Designing a minibinder against a probable chorismate pyruvate-lyase

Our target is a probable chorismate pyruvate-lyase from Kangiella.

Target sequence: MNFNNWQNADDAAIKELPFYIAEWLAEFGSLTEKLSRYVEQVKLDVLHEGIGILTADEASALQSKEASCQVREVVLFGPDKPWIFARTCMPFTSKHLIERLGNKPLGSILFSDEELRRQFLQVCQLEESNPLYQSASSYLEKENMLVNGEQPTLWARRSLWKKKDSNDGMLVCEVFLPDAPLYR

Starting binder: SLSPEEEAELKKIADKVADLIQRPGPSDEEYEAVKDELKELAAGSDNPEKIDILEHLLEEVIRSQEANQ

Predicted complex (target, then binder):
């Protein structure tokens, strides 16, 4: 079974994964709330917020012709360990959607704003050549978290969110880091 | 915060970075030219937000160069 291309999270093939993997990948609710089952307070580090490069794959998902966008990259922590690398890309015309989150998780906006609608949720097992993999792996390398210098296999998900009656939107990507519980 | 001039400048260099990264097989000279421009812009600024963006873009260029070795 091969998940090296983005597939819808409600696809029947997801049910063939071990349930502990599938329950994290196909979580249609708040990942931040799911994390709160493991920690009293979800810790977040902001790695980057500002202008960044939009990859061709991300541009296609956003239906954007731009080569750059507003980017927010954060890490969400489980108990004492980073569990999720999250990257949000939005066209510059849409950056008001997540203005000034500061240290707050994006989920605090996505699931509380009735005008924001998730258009899709897709999952993928990232290969090392994938730019999203490289961004997450760069964090792991900087934090000295690569076991014996080896490049781990990483699961990821992405979702497109759009505001009702608007072209405003954002692409939210989440990479599950090696300490996350889906890797048992 | 970024001034309008700083924002325009950053979007312009971001377009150069995107073009470099998306082209097949950029030469080492092409990588070094963009890295030098990013470093010069960062050294010439005292705006922390602008410097953070330039450092992020420089990391993207370095990562792309290493992947193409």
């Amino acid at each position: 079974m091969n998940f090296n291309n983005w597939q819808n999270a409600d696809d029947a093939a997801i049910k063939e994964l071990p349930f502990y993997i599938a329950e994290w990948l196909a979580e249609f609710g708040s990942l931040t709330e799911k994390l709160s089952r493991y920690v009293e307070q979800v810790k977040l580090d902001v790695l980057h917020e500002g202008i960044g490069i939009l990859t061709a794959d991300e541009a296609s998902a956003l239906q954007s012709k731009e080569a750059s966008c507003q980017v927010r990259e954060v890490v969400l922590f489980g108990p004492d360990k980073p569990w999720i690398f999250a990257r949000t890309c939005m066209p510059f015309t849409s950056k008001h959607l997540i203005e000034r989150l500061g240290n707050k998780p994006l989920g605090s906006i996505l699931f509380s704003d009735e005008e924001l609608r998730r258009q899709f949720l897709q999952v993928c097992q990232l290969e090392e050549s994938n730019p999203l993999y490289q961004s997450a792996s760069s964090y792991l390398e900087k934090e000295n978290m690569l076991v014996n210098g080896e490049q781990p296999t990483l699961w990821a998900r992405r979702s497109l969110w759009k505001k009702k009656d608007s072209n405003d939107g954002m692409l939210v990507c989440e990479v599950f880091l090696p300490d996350a519980p889906l890797y048992r | 915060s970024l001034s309008p001039e700083e924002e325009a400048e950053l979007k312009k260099i971001a377009d150069k970075v995107a073009d470099l990264i998306q082209r097949p097989g950029p030469s080492d000279e092409e990588y070094e030219a963009v890295k030098d421009e990013l470093k010069e812009l960062a050294a010439g600024s005292d705006n922390p937000e602008k410097i953070d963006i330039l450092e992020h873009l420089l990391e993207e260029v370095i990562r792309s160069q290493e992947a193409n070795q």

Every structure here is modeled, so every effect on binding is a prediction rather than a measurement.

1. We begin with D52S, H56Y, L57V and E59Q, in the binder's third helix. Asp52 grazes target His48, His56 rests against it, Leu57 contacts target Ile53, and Glu59 forms a salt bridge with target Lys142. This variant is predicted to lower affinity sharply. It has no reliable bound arrangement. Losing the charge pair may matter, but we cannot separate the four swaps.

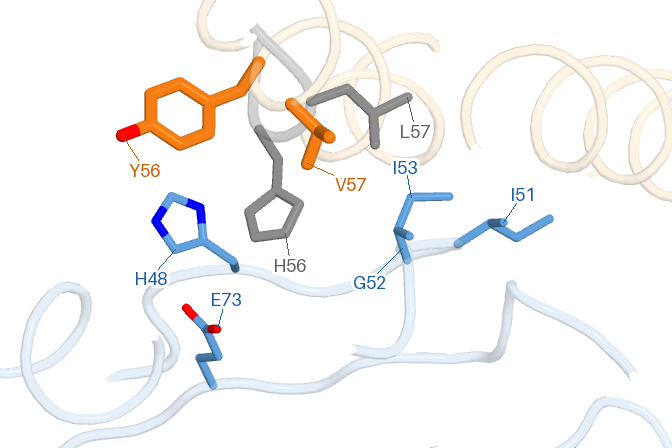
H56Y and L57V near target His48, Ile53 and Glu73, with old side chains gray, new ones orange and target residues blue. In every panel, a dashed line is a polar contact in that particular model; some don't hold up in repeat predictions, and the text doesn't count them.

2. Take A14L and H56L. Ala14, in the first helix, lightly brushes target Ile51, Ile53 and Ser68, while His56 meets target His48. In the model, the pair appears highly detrimental to binding. No convincing placement emerges. Leucine might crowd position 14, or poorly replace a flat ring at 56.

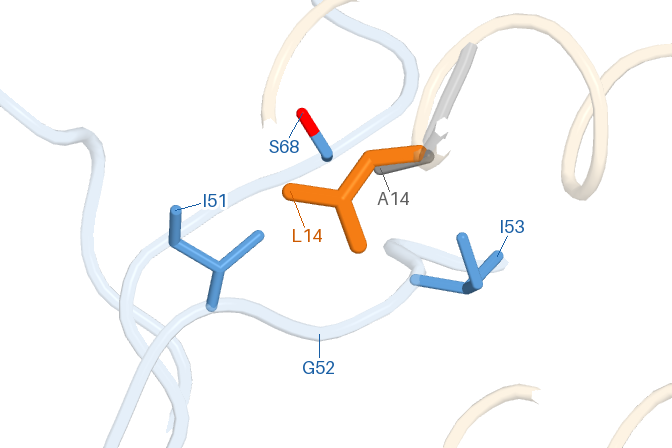
A14L laid onto the earlier pose, beside target Ile51, Ile53 and Ser68.

3. Now L10R and Q22M. Leu10 lies against target Ile51, and Gln22 just reaches target Leu54 and Ala56. The computed verdict is binding much weakened relative to the reference, still our starting design. The binder's position becomes uncertain, plausibly because a charged arginine is a poor partner for isoleucine.

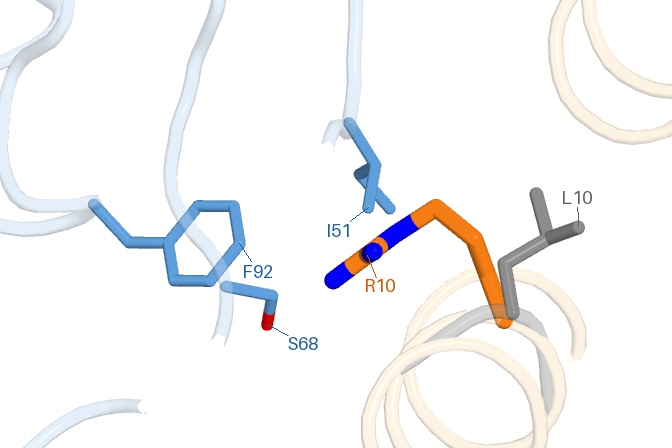
L10R laid onto the earlier pose, near target Ile51, Ser68 and Phe92.

4. Next come D52H and I53W. Asp52 skims target His48, and the binder's Ile53 sits on target Gly50 and Ile51. The model suggests affinity far lower than before. His52 finds no steady partner, while Trp53 covers target His48, Ile51 and Gly52. The binder shifts, gaining contacts with target Ser68 and Ile53 but losing those from His56, Glu59 and Arg63. Tryptophan's bulk may displace the third helix.

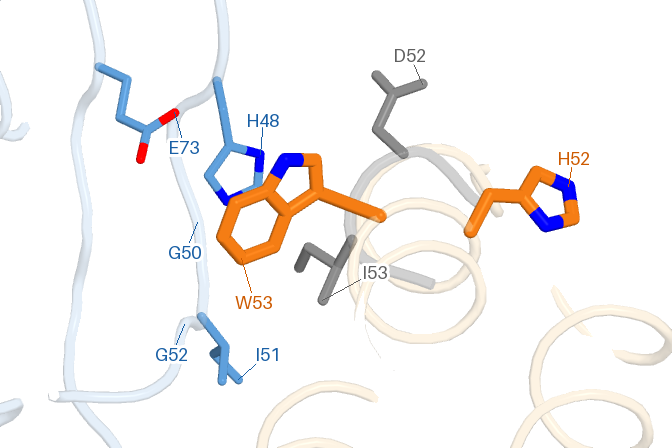
I53W and D52H near target His48, Gly50, Ile51 and Gly52.

5. Consider K11R, Q22N, H56F and I62T. Lys11 leans on target Phe92, Gln22 grazes target Leu54 and Ala56, His56 meets target His48, and Ile62 has no consistent partner. Predicted affinity improves, and all four swaps enter the new reference. Arg11 keeps Phe92, and Thr62 stays unengaged. Asn22 hydrogen-bonds to the backbone of target Leu54 and Ala56, while Phe56 spreads across target His48, Gly52, Val71 and Glu73. Elsewhere, Asp15 hydrogen-bonds to target Ser68 and Glu60 pairs with target Arg87, though contacts with target Gly50 and from Leu57 to target Ile53 lapse. The short amide and broader ring coverage are plausible contributors, but neither is tested alone.

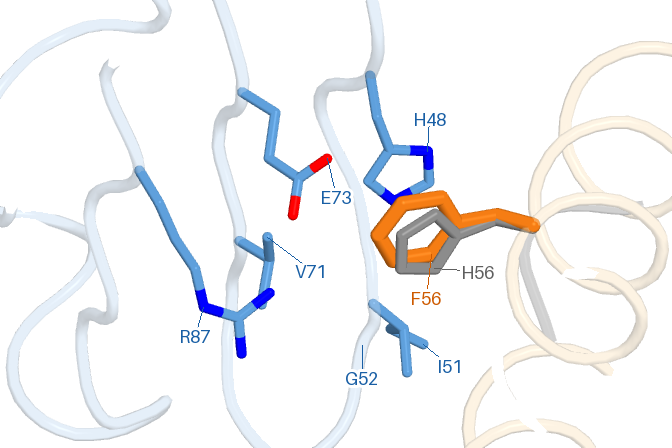
H56F among target His48, Gly52, Val71 and Glu73.

6. We turn to A14F, I53R, L57Y and E60D. Ala14 skims the target strand around Ile51, binder Ile53 contacts Ile51 itself, and Leu57 contacts target Gly52. Glu60 pairs with target Arg87, close to the like-charged Glu73. The prediction classes this variant as strongly affinity-lowering. The binder moves to another surface, with Phe14, Arg53 and Tyr57 around target Glu23, and Asp60 paired with target Arg37. Three larger side chains may simply not fit the original site.

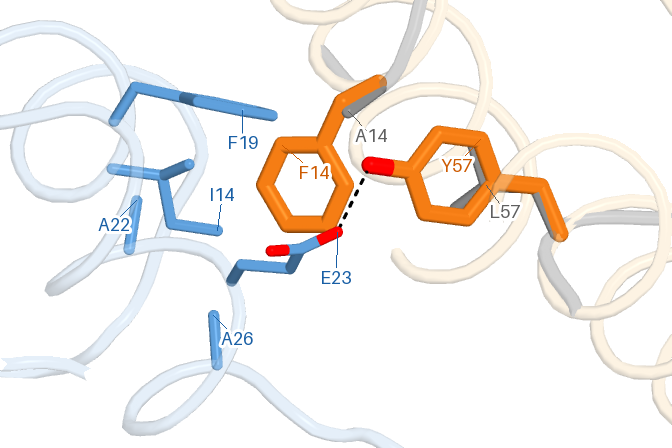
A14F and L57Y near target Phe19, Ala22 and Glu23, with the old binder laid onto the new pose.

7. Here we have E7Q, A14K, A18S and R63Y. Glu7 forms a salt bridge with target Lys95, Ala14 brushes the Ile51 strand, and Ala18 sits against target Ile53 and Ala67. Arg63 lies along target Gln134 and hydrogen-bonds to Ser135. Together the swaps appear very damaging to predicted binding. The model cannot place the binder with confidence. Lysine beside target isoleucines is one suspect, and the removal of two polar anchors is another.

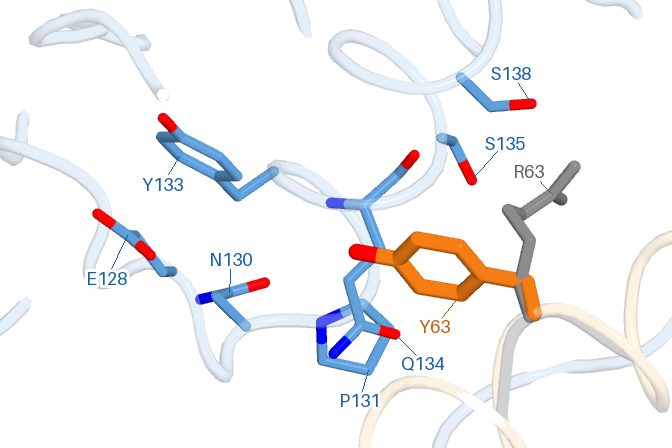
R63Y laid onto the earlier pose, near target Gln134, Ser135 and Ser138.

8. Now for L10F, F56L, E59D and A67G. Leu10 contacts target Ile51, Phe56 covers the patch around target Val71, Glu59 pairs with target Lys142, and binder Ala67 grazes target Gln134. The call is a large predicted loss relative to the reference. We get no dependable complex. Leucine may cover too little at 56, and aspartate may fall short of the lysine.

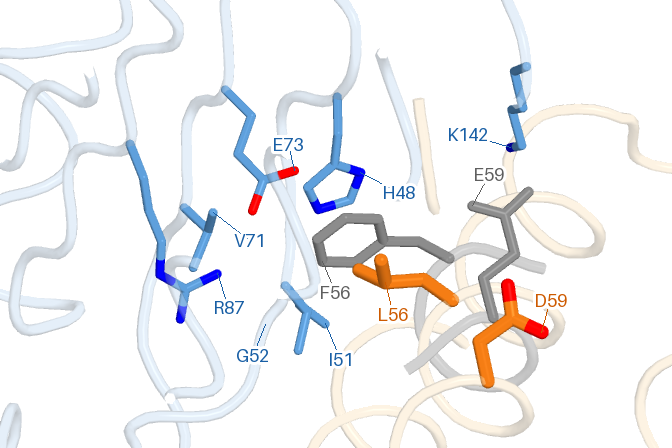
F56L and E59D near target His48, Val71, Glu73 and Lys142.

9. Take R11Y with A14M. Arg11 rests on target Phe92, and Ala14 only skims the Ile51 strand. Modeled affinity ends up far lower than before. Tyr11 hardly engages Phe92. Met14 does contact target Ile51 and Ile53, and Ile21 and Leu57 also reach Ile53, but Leu10, Asp15 and Ala18 each lose a partner. Extra bulk at 14 may pry the first helix away, which would fit the other enlargements there.

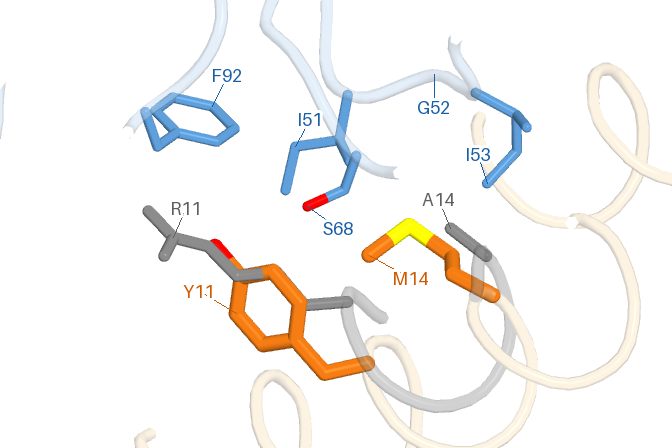
A14M and R11Y near target Ile51, Ile53 and Phe92.

10. Next are A18S and I53K. Ala18 touches target Ile53 and Ala67, and binder Ile53 touches target Ile51. Predicted affinity worsens greatly. Ser18 keeps its neighbors and adds a hydrogen bond to Ala67's backbone. Lys53 leaves Ile51, contacting target Gly50 and the backbone of target Glu49. Some packing is gained elsewhere, but Asn22 and Phe56 each lose some. The new hydrogen bonds may not repay the cost of putting polar groups in nonpolar surroundings.

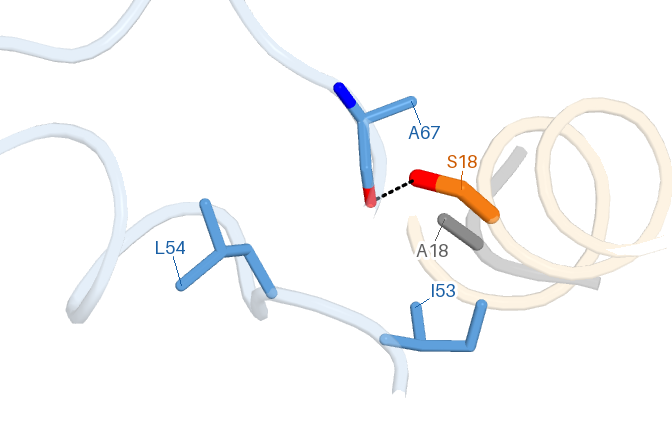
A18S beside target Ile53, Leu54 and Ala67.

11. Consider V17G and I21V, both in the first helix. Val17 lies against target Ile53, while Ile21 has no steady target contact. This variant is predicted to enhance affinity, and both swaps carry forward into the reference. Gly17 now only brushes target Ile53, but Val21 and Leu57 settle against it, and Glu60 hydrogen-bonds to its backbone. Binder Ile53 regains target Gly50, while Asp15 loses target Ser68 and Ala18 loses target Ile53. Glycine usually destabilizes a helix, yet the room made here may let both helices seat better.

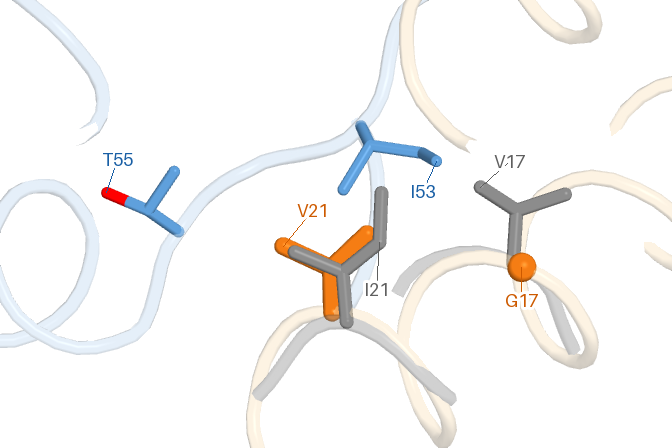
V17G and I21V near target Ile53 and Thr55.

12. We move to A18G and F56V. Ala18 contacts target Ala67, and Phe56 spans target His48, Gly52, Val71 and Glu73. The pair appears severely detrimental to modeled binding. Gly18 makes only glancing contact, and Val56 keeps just His48. Despite some gains along the first helix, Val21 loses target Ile53, and Glu60 loses its backbone hydrogen bond and salt bridge. These smaller side chains probably leave gaps that their neighbors cannot fill.

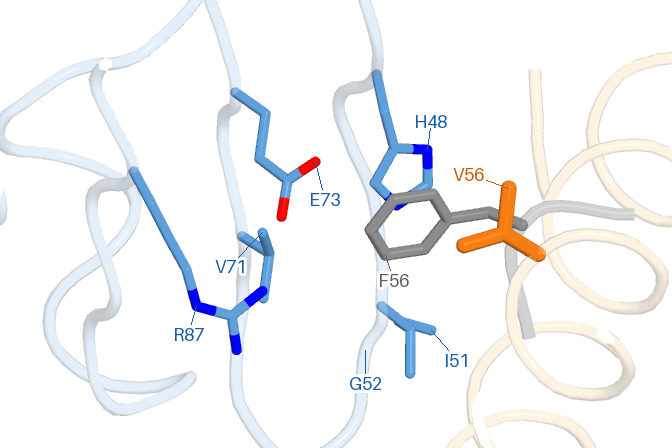
F56V near target His48, Gly52, Val71 and Glu73.

13. Now E7L, D15N, A18E and R63Q. Glu7 lightly touches target Ile51 and Lys95, Asp15 and Ala18 flank target Ala67, and Arg63 engages target Gln134 and Ser135. Computed binding is much weaker than for the reference. No trustworthy arrangement emerges. A long, charged glutamate may not fit the space Ala18 occupies, though the other swaps could contribute.

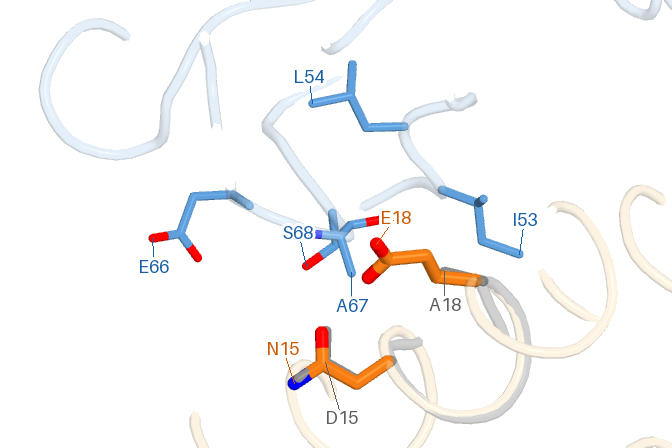
A18E and D15N laid onto the earlier pose, near target Ile53, Ala67 and Ser68.

14. Take R11K and L57I. Arg11 contacts target Phe92, and Leu57 contacts target Gly52 and Ile53. The model leaves affinity about where it was, so the reference stays. Lys11 keeps Phe92, and Ile57 keeps Ile53 but not Gly52. Each swap preserves the side chain's general chemistry, which may be enough here.

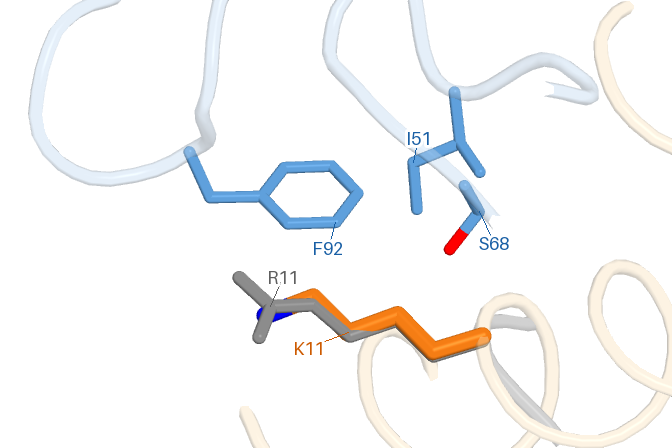
R11K near target Ile51, Ser68 and Phe92.

15. Next, F56Y and E60T. Phe56 covers the patch around target Val71. Glu60 holds target Ile53 and pairs with target Arg87, near Glu73. Predicted affinity is roughly maintained, and we keep the reference. Tyr56 gives up Val71 but hydrogen-bonds to Glu73 and Arg87, while Thr60 retains only packing against Ile53. The hydroxyl's bonds may offset those lost at 60. Tyrosine is thus tolerated here, suggesting that the first variant suffered from its other swaps or its different background.

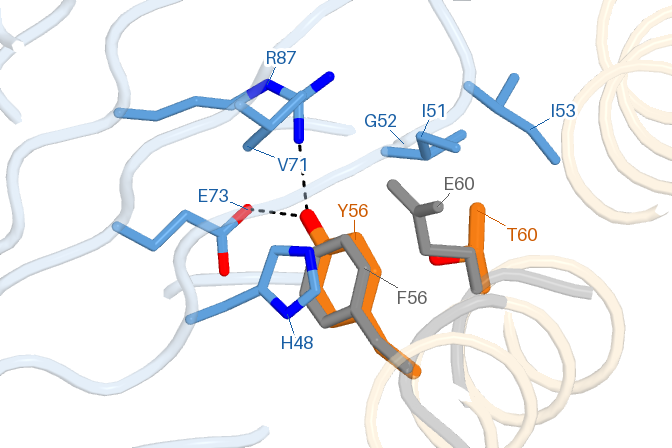
F56Y and E60T near target Ile53, Glu73 and Arg87.

16. Consider R11E, N22Y, E60D and R63I. Arg11 rests on target Phe92, Asn22 grips the Leu54 to Ala56 backbone, Glu60 bridges target Ile53 and Arg87, and Arg63 hydrogen-bonds to target Ser135. The variant is predicted to be strongly affinity-lowering. Glu11 leaves Phe92, while Tyr22 still finds backbone partners, now Leu54 and Thr55. Asp60 keeps Ile53 but loses Arg87, and Ile63 contacts target Pro131 and Gln134 without the hydrogen bond. Glu59 gains target Ser138, but binder Ile53 loses target Gly50 and Ile51. These scattered losses probably add up.

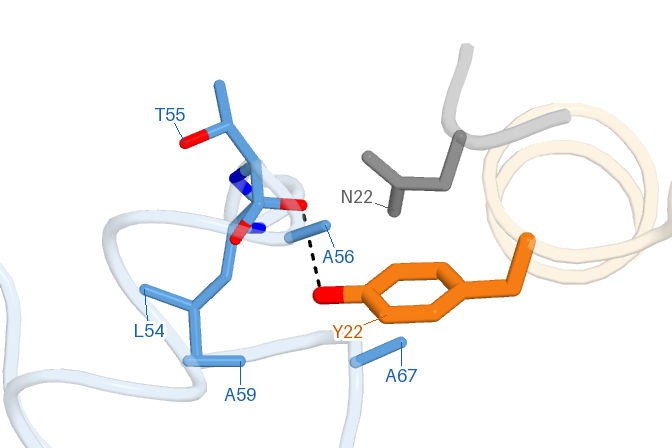
N22Y near target Leu54, Thr55 and Ala56.

The best design is therefore variant 11, carrying K11R, V17G, I21V, Q22N, H56F and I62T. It is predicted to bind far better than the start, with a confidently modeled interface.

Final binder: SLSPEEEAELRKIADKGADLVNRPGPSDEEYEAVKDELKELAAGSDNPEKIDILEFLLEEVTRSQEANQ

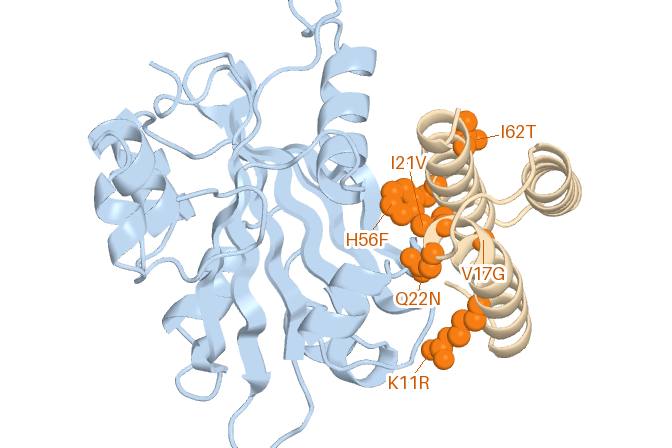
The final complex, with the target pale blue, the binder pale orange and the side chains changed from the start as orange spheres.

So what does this target want? The predictions favor moderate nonpolar side chains along its strand from Gly50 to Ile53: the binder's Leu10, Val21, Ile53, and leucine or isoleucine at 57. They favor small residues nearby, with alanine at 14 and 18, and Gly17 alongside Val21. Position 56 does best with phenylalanine, or tyrosine paired with Thr60, over target His48 and Glu73.

Around that core, they favor arginine or lysine at 11 against target Phe92, Asn22 on the target's loop backbone, Glu59 facing target Lys142, and Arg63 at target Ser135. Glu60 reaches target Arg87, though that salt bridge seems replaceable.

They disfavor bulk at 14, charged or large aromatic residues at 10 and 53, leucine or valine at 56, and the tested replacements for Ala18. Since every variant combines swaps, these preferences remain inferences.